The starting design is a 63-residue minibinder whose two helices lie against large ribosomal subunit protein bL12 from Oscillatoriales.

Target: MSVKTDEILEQIKSITMLEATELVKQIEDCFQVSADRIIVVKPYEKFDNNDKDDHEAKTIFDIVLEEFPANKKISFIKEIRSLNIFGSLQETKKVVDNLPQIIKSNVNIQEAEQIKQKLEELGATVSLK

Starting design: SDEEAAAEMEATLNKAIYTDNAIETVEDKMKVAGGEDLEDLKFARRILLTTLDIMFALFDAAN

Predicted complex (target, then binder):
Amino acid sequence: MSVKTDEILEQIKSITMLEATELVKQIEDCFQVSADRIIVVKPYEKFDNNDKDDHEAKTIFDIVLEEFPANKKISFIKEIRSLNIFGSLQETKKVVDNLPQIIKSNVNIQEAEQIKQKLEELGATVSLK
Amino acid sequence: SDEEAAAEMEATLNKAIYTDNAIETVEDKMKVAGGEDLEDLKFARRILLTTLDIMFALFDAAN
Repeated sequence: MSVKTDEILEQIKSITMLEATELVKQIEDCFQVSADRIIVVKPYEKFDNNDKDDHEAKTIFDIVLEEFPANKKISFIKEIRSLNIFGSLQETKKVVDNLPQIIKSNVNIQEAEQIKQKLEELGATVSLK
Repeated sequence: SDEEAAAEMEATLNKAIYTDNAIETVEDKMKVAGGEDLEDLKFARRILLTTLDIMFALFDAAN
């Protein structure tokens, strides 16, 4: 069983896009799974519901995606998914199609700079607000 | 043309989204599965993850 599994996975690496699409459909039929998307709505994190000091140095940021090169949309969506910002590629695509958009809220400066740097490496324009 | 490239990109992305949804469904079923059903679901998950990676790789190779 495990040896056949490894051989099958190796063969899959050489298939075409059409074959990959058909394989996904056959796996759904075979294992009785559906591609139905469960939408998980995540509220913004709220530790403090009021900003009592408006002149404090900002330590929590919202990451705003302003724009990205259209020809890198798939690579960009893949990278955002790897960051675990959204629960799915479908939600990520919705956000990317409706720019400018807040992609993550209430992020400390260290995390915000890391994400900003990664997205800018892909050619995106990112703002911290 | 730019319009053809955009359409192909959207079609590829839709296929990847479909695969990603299937992976999530399999992972949800794995949470409650045991024994032989769990092993079958693990295999399905490995195939789907590999297929998703291939979809992204095919797009990168075309661009």

Both helices touch two helical regions of the target, one around I12, M17 and V24 and the other around I74, along with the nearby loop residue L89. The first helix also runs beside the target's loop from Q32 to A35. All structures and binding effects described here are computed, not measured. Each variant mutates the best binder so far, called the incumbent, which at first is the starting design.

L13H+D20E alters the first helix, where L13 packs against target I74, I77 and K93, and D20 forms a salt bridge with target R81 and a hydrogen bond to the L89 backbone. This variant should bind less tightly than the incumbent. It has no reliable predicted pose, so the cause is uncertain: histidine may be too polar for leucine's site, or glutamate too long for aspartate's.

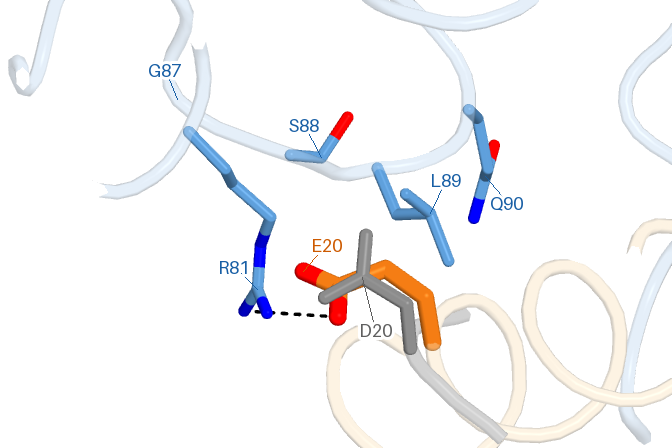
D20E, with the old side chain in gray, the new one in orange, and target R81, L89 and their neighbors in blue. Here and below, any dashes link polar atoms that lie close in one sampled model; the text counts only contacts that most of the models share.

In T25N+F43D, the original threonine touches target V33 and hydrogen-bonds to the S34 backbone, while the phenylalanine rests on target T5. The predicted interaction is essentially unaffected. N25 keeps the threonine's contacts and D43 adds a hydrogen bond to T5, suggesting that position 43 can do without a ring. The incumbent stays.

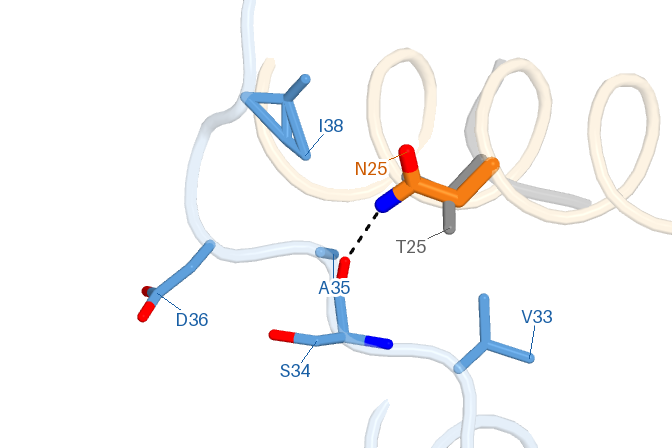
T25N beside target V33, S34 and A35.

I17R+A44L replaces an isoleucine lying against target L89, Q90 and K93, and an alanine against target F31. Predicted binding is lower, and the binder cannot be placed with confidence. Arginine may be repelled by K93, or leucine may crowd F31.

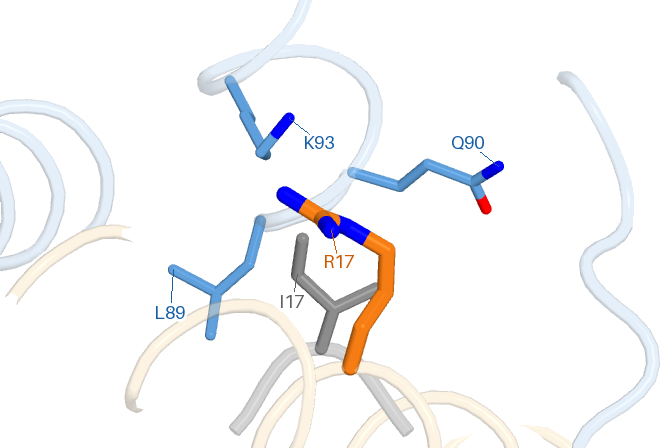
I17R, laid onto the incumbent's pose, near target L89, Q90 and K93.

T50V+F56Y changes the second helix, where T50 meets target I12 and F56 sits among target I74, K78 and L89. Binding drops, per the model, and no dependable pose emerges. Valine should suit a contact with isoleucine, so tyrosine's added hydroxyl is a plausible cause, though the pair leaves this open.

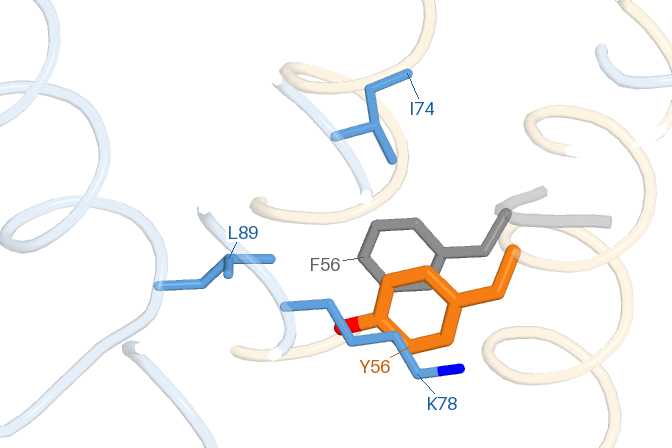
F56Y among target I74, K78 and L89.

K29S+I54A shortens K29, which touches target V33 and hydrogen-bonds to the Q32 backbone, and I54, which covers target I12 and K13. Following these mutations, the binder is expected to bind about as strongly as before. S29 only grazes V33, A54 only grazes I12, and binder R46 leaves target L9. Neither long side chain seems essential, but the incumbent is retained.

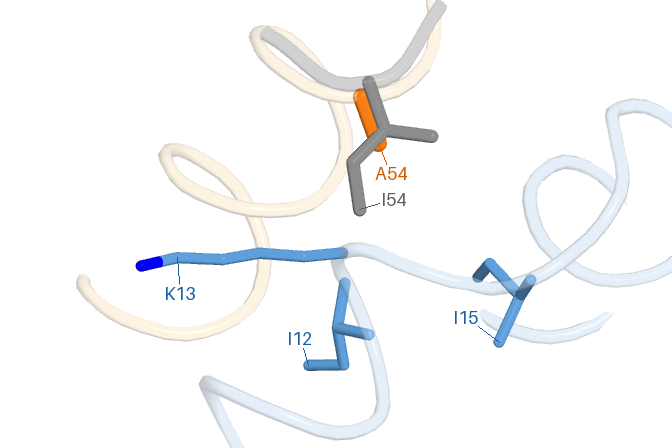
I54A beside target I12, K13 and I15.

E10R+K29E reverses two charges: E10 forms salt bridges with target K73 and K93, while K29 lies by target Q32 and V33. The variant should bind less tightly than the incumbent. Its pose is uncertain, but arginine facing two lysines is a likely penalty, especially as losing K29 is tolerated in K29S+I54A.

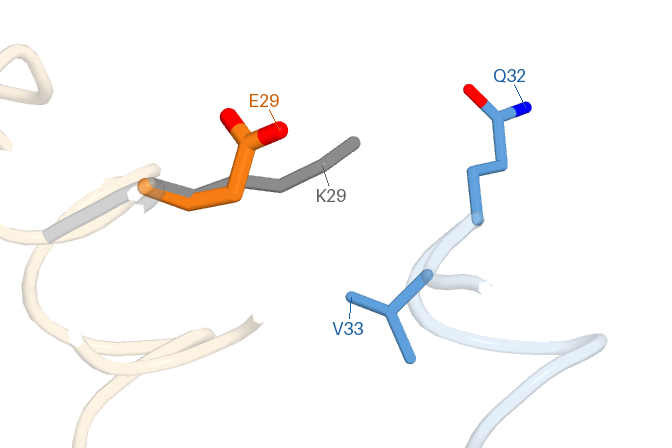
K29E, laid onto the incumbent's pose, near target Q32 and V33.

F59W enlarges a ring near the end of the second helix that rests on target I74. The modelled interaction benefits, and this variant becomes the incumbent. W59 has the same partner, so the gain may come from a broader ring covering the nonpolar I74 side chain more fully.

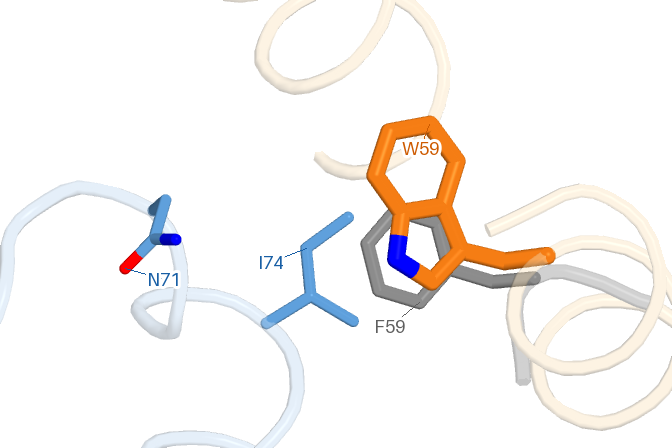
F59W beside target N71 and I74.

Y18M+F56E replaces two aromatic residues. Y18 lies against target V24, E28 and A35 and hydrogen-bonds to E28, while F56 contacts target I74, K78 and L89. Predicted binding is far lower, with no trustworthy pose. Methionine cannot supply tyrosine's hydroxyl, and glutamate would bring charge against I74 and L89, so either or both may be responsible.

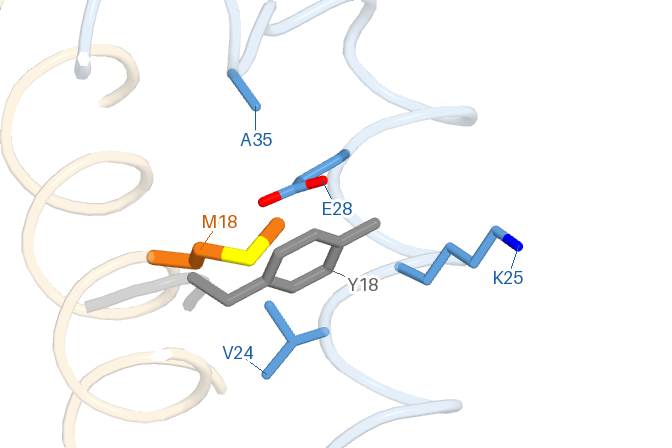
Y18M near target V24, E28 and A35.

L48P replaces a leucine in the second helix that contacts target V24 and I27. Binding drops, according to the model. P48 makes no stable contact, and the binder shifts: its L52 reaches target R81, but its K29, D40 and F43 lose their packing on target V33, F31 and T5, respectively. Proline lacks a backbone amide hydrogen and probably distorts the helix.

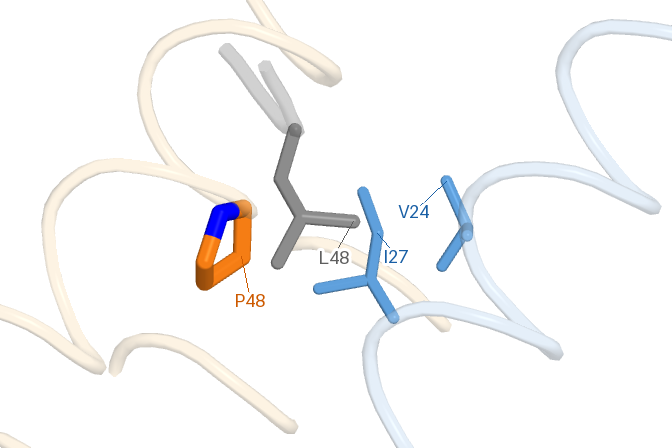
L48P opposite target V24 and I27.

M9Q+F43Y changes a methionine that, in the incumbent, touches target K73 and I74, and a phenylalanine touching target T5 and I8. With these mutations, the binder is predicted to bind about as strongly as before, so neither is kept. Q9 retains the packing and hydrogen-bonds to the target backbone at A70, K73 and I74, while Y43 touches only T5. The new bonds may merely repay the cost of taking polar groups out of water.

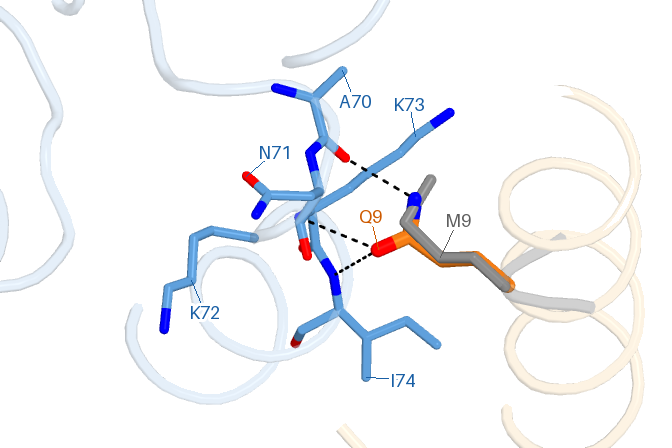
M9Q beside target A70, K73 and I74.

T25S+I54T trims T25, which contacts target V33 and the S34 backbone, and I54, which lies on target I12 and K13. This variant should bind far more tightly than the incumbent, and it takes over. S25 preserves the old contacts, while T54 stays against K13 and hydrogen-bonds to the I12 backbone. Binder L41 replaces D40 against target F31, and binder F43 gains target L9. The new bond and the adjusted packing may both help, but neither mutation can be credited alone.

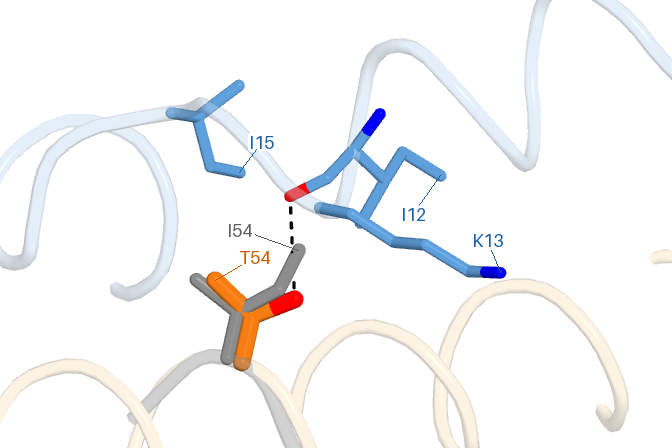
I54T beside target I12, K13 and I15.

M55Y+L58Y puts rings in place of M55, which contacts target M17 and A20, and L58, which contacts target T16 and M17. The computed interaction suffers greatly. Y55 keeps its neighbors and adds hydrogen bonding to target T21, Y58 loses T16, and binder E10 comes near the like charge of target D97. These changes hardly explain so large a loss, though the rings may be too bulky here.

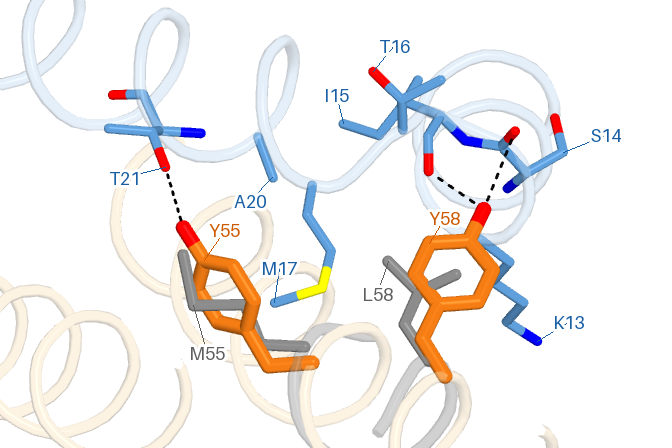
M55Y+L58Y around target T16, M17, A20 and T21.

T12I+K15L makes two positions nonpolar: T12, against target I74, and K15, against target M17. Predicted binding is much lower. Both positions keep their partners, and binder I12 adds target M17 while L15 adds target T21, so the contacts do not account for the result.

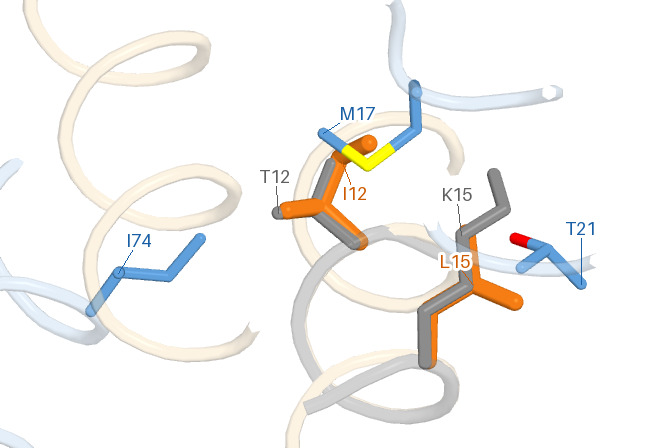
T12I+K15L near target M17, T21 and I74.

F43T+T54W shrinks F43, which rests on target T5 and L9, and enlarges T54, which touches target K13 and bonds to the I12 backbone. Binding falls in the model. T43 only brushes T5, whereas W54 spreads across target I12, K13 and S14 and bonds to the I12 and I15 backbones. Binder R46 trades target L9 for a salt bridge with D6, and binder I47 loses target L23. The lost nonpolar packing may outweigh what tryptophan adds.

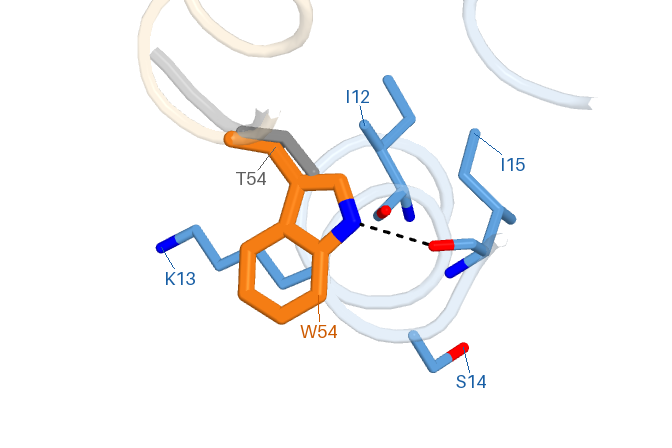
T54W beside target I12, K13, S14 and I15.

A22V+E24H alters two residues in only glancing contact: A22 with target V24, V33 and A35, and E24 with target I39, G87 and S88. Following these mutations, the binder is expected to bind more strongly, and both are carried forward. V22 packs against target V24, E28 and A35, while H24 lies on target R37 and hydrogen-bonds to the G87 backbone. Together they appear to fill loosely occupied space.

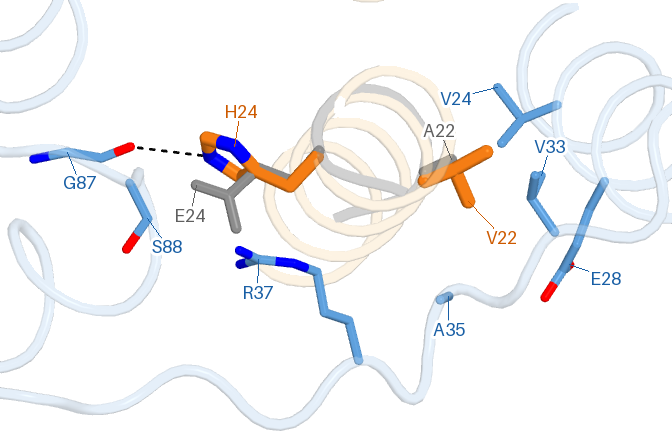
A22V+E24H with target V24, E28, A35, R37 and G87.

Y18L+I47F changes Y18, which contacts target V24, E28 and A35, and I47, which sits among target I12, L23 and I27. The variant should bind less tightly than the incumbent. L18 keeps only A35 and has no hydrogen bond to E28. F47 adds target I8, but binder R46 loses target M1 and L9. Removing the tyrosine is a likely cost, consistent with Y18M+F56E, although neither variant isolates it.

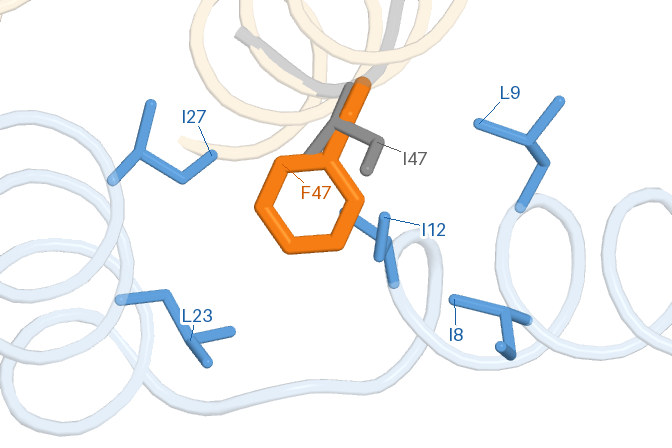
I47F among target I8, I12, L23 and I27.

A16L+N21A replaces A16, which scarcely reaches target L89, and N21, which touches target A35 and bonds to its backbone. The predicted interaction is about unchanged, and the incumbent stands. L16 reaches target I74, and A21 keeps A35 without the bond. Binder M9 gains target N71, while binder E10 loses its salt bridge to target K93. The gains and losses may cancel.

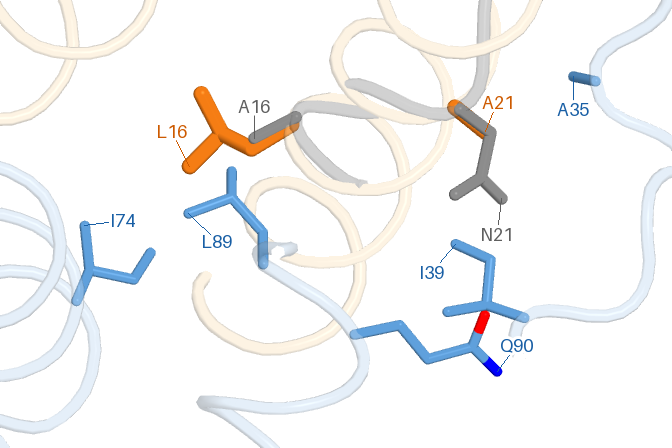
A16L+N21A near target A35, I74 and L89.

The best design overall carries A22V+E24H+T25S+I54T+F59W and is predicted to bind far more tightly than the start, with a confidently modelled interface.

Final design: SDEEAAAEMEATLNKAIYTDNVIHSVEDKMKVAGGEDLEDLKFARRILLTTLDTMFALWDAAN

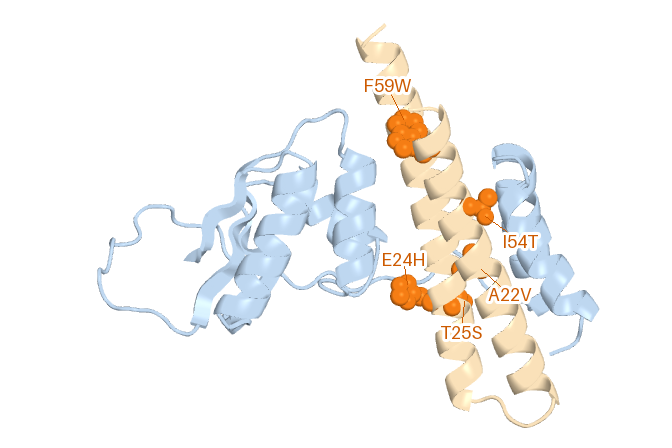
The final complex, with the target in pale blue, the binder in pale orange, and side chains that differ from the start as orange spheres.

Against this target, the predictions favor nonpolar binder side chains on both helical regions: L13, I17, F56 and W59 around target I74 and L89, and I47, L48, M55 and L58 along the surface from target I12 to I27. They also favor well-matched polar groups, with E10 facing the target's lysines, Y18 reaching target E28 and D20 at the target's L89 backbone. Small hydroxyl-bearing residues at binder positions 25 and 54 are favored as a pair, as are valine at 22 and histidine at 24. Positions 9, 16, 21, 29 and 43 tolerate some change.

The predictions argue against proline within the second helix, charge or added polarity at 13, 17 and 56, charge reversal at 10, large rings at 54, 55 and 58, and isoleucine at 12 combined with leucine at 15. Most of these warnings rest on paired mutations, so the share of each position remains an inference.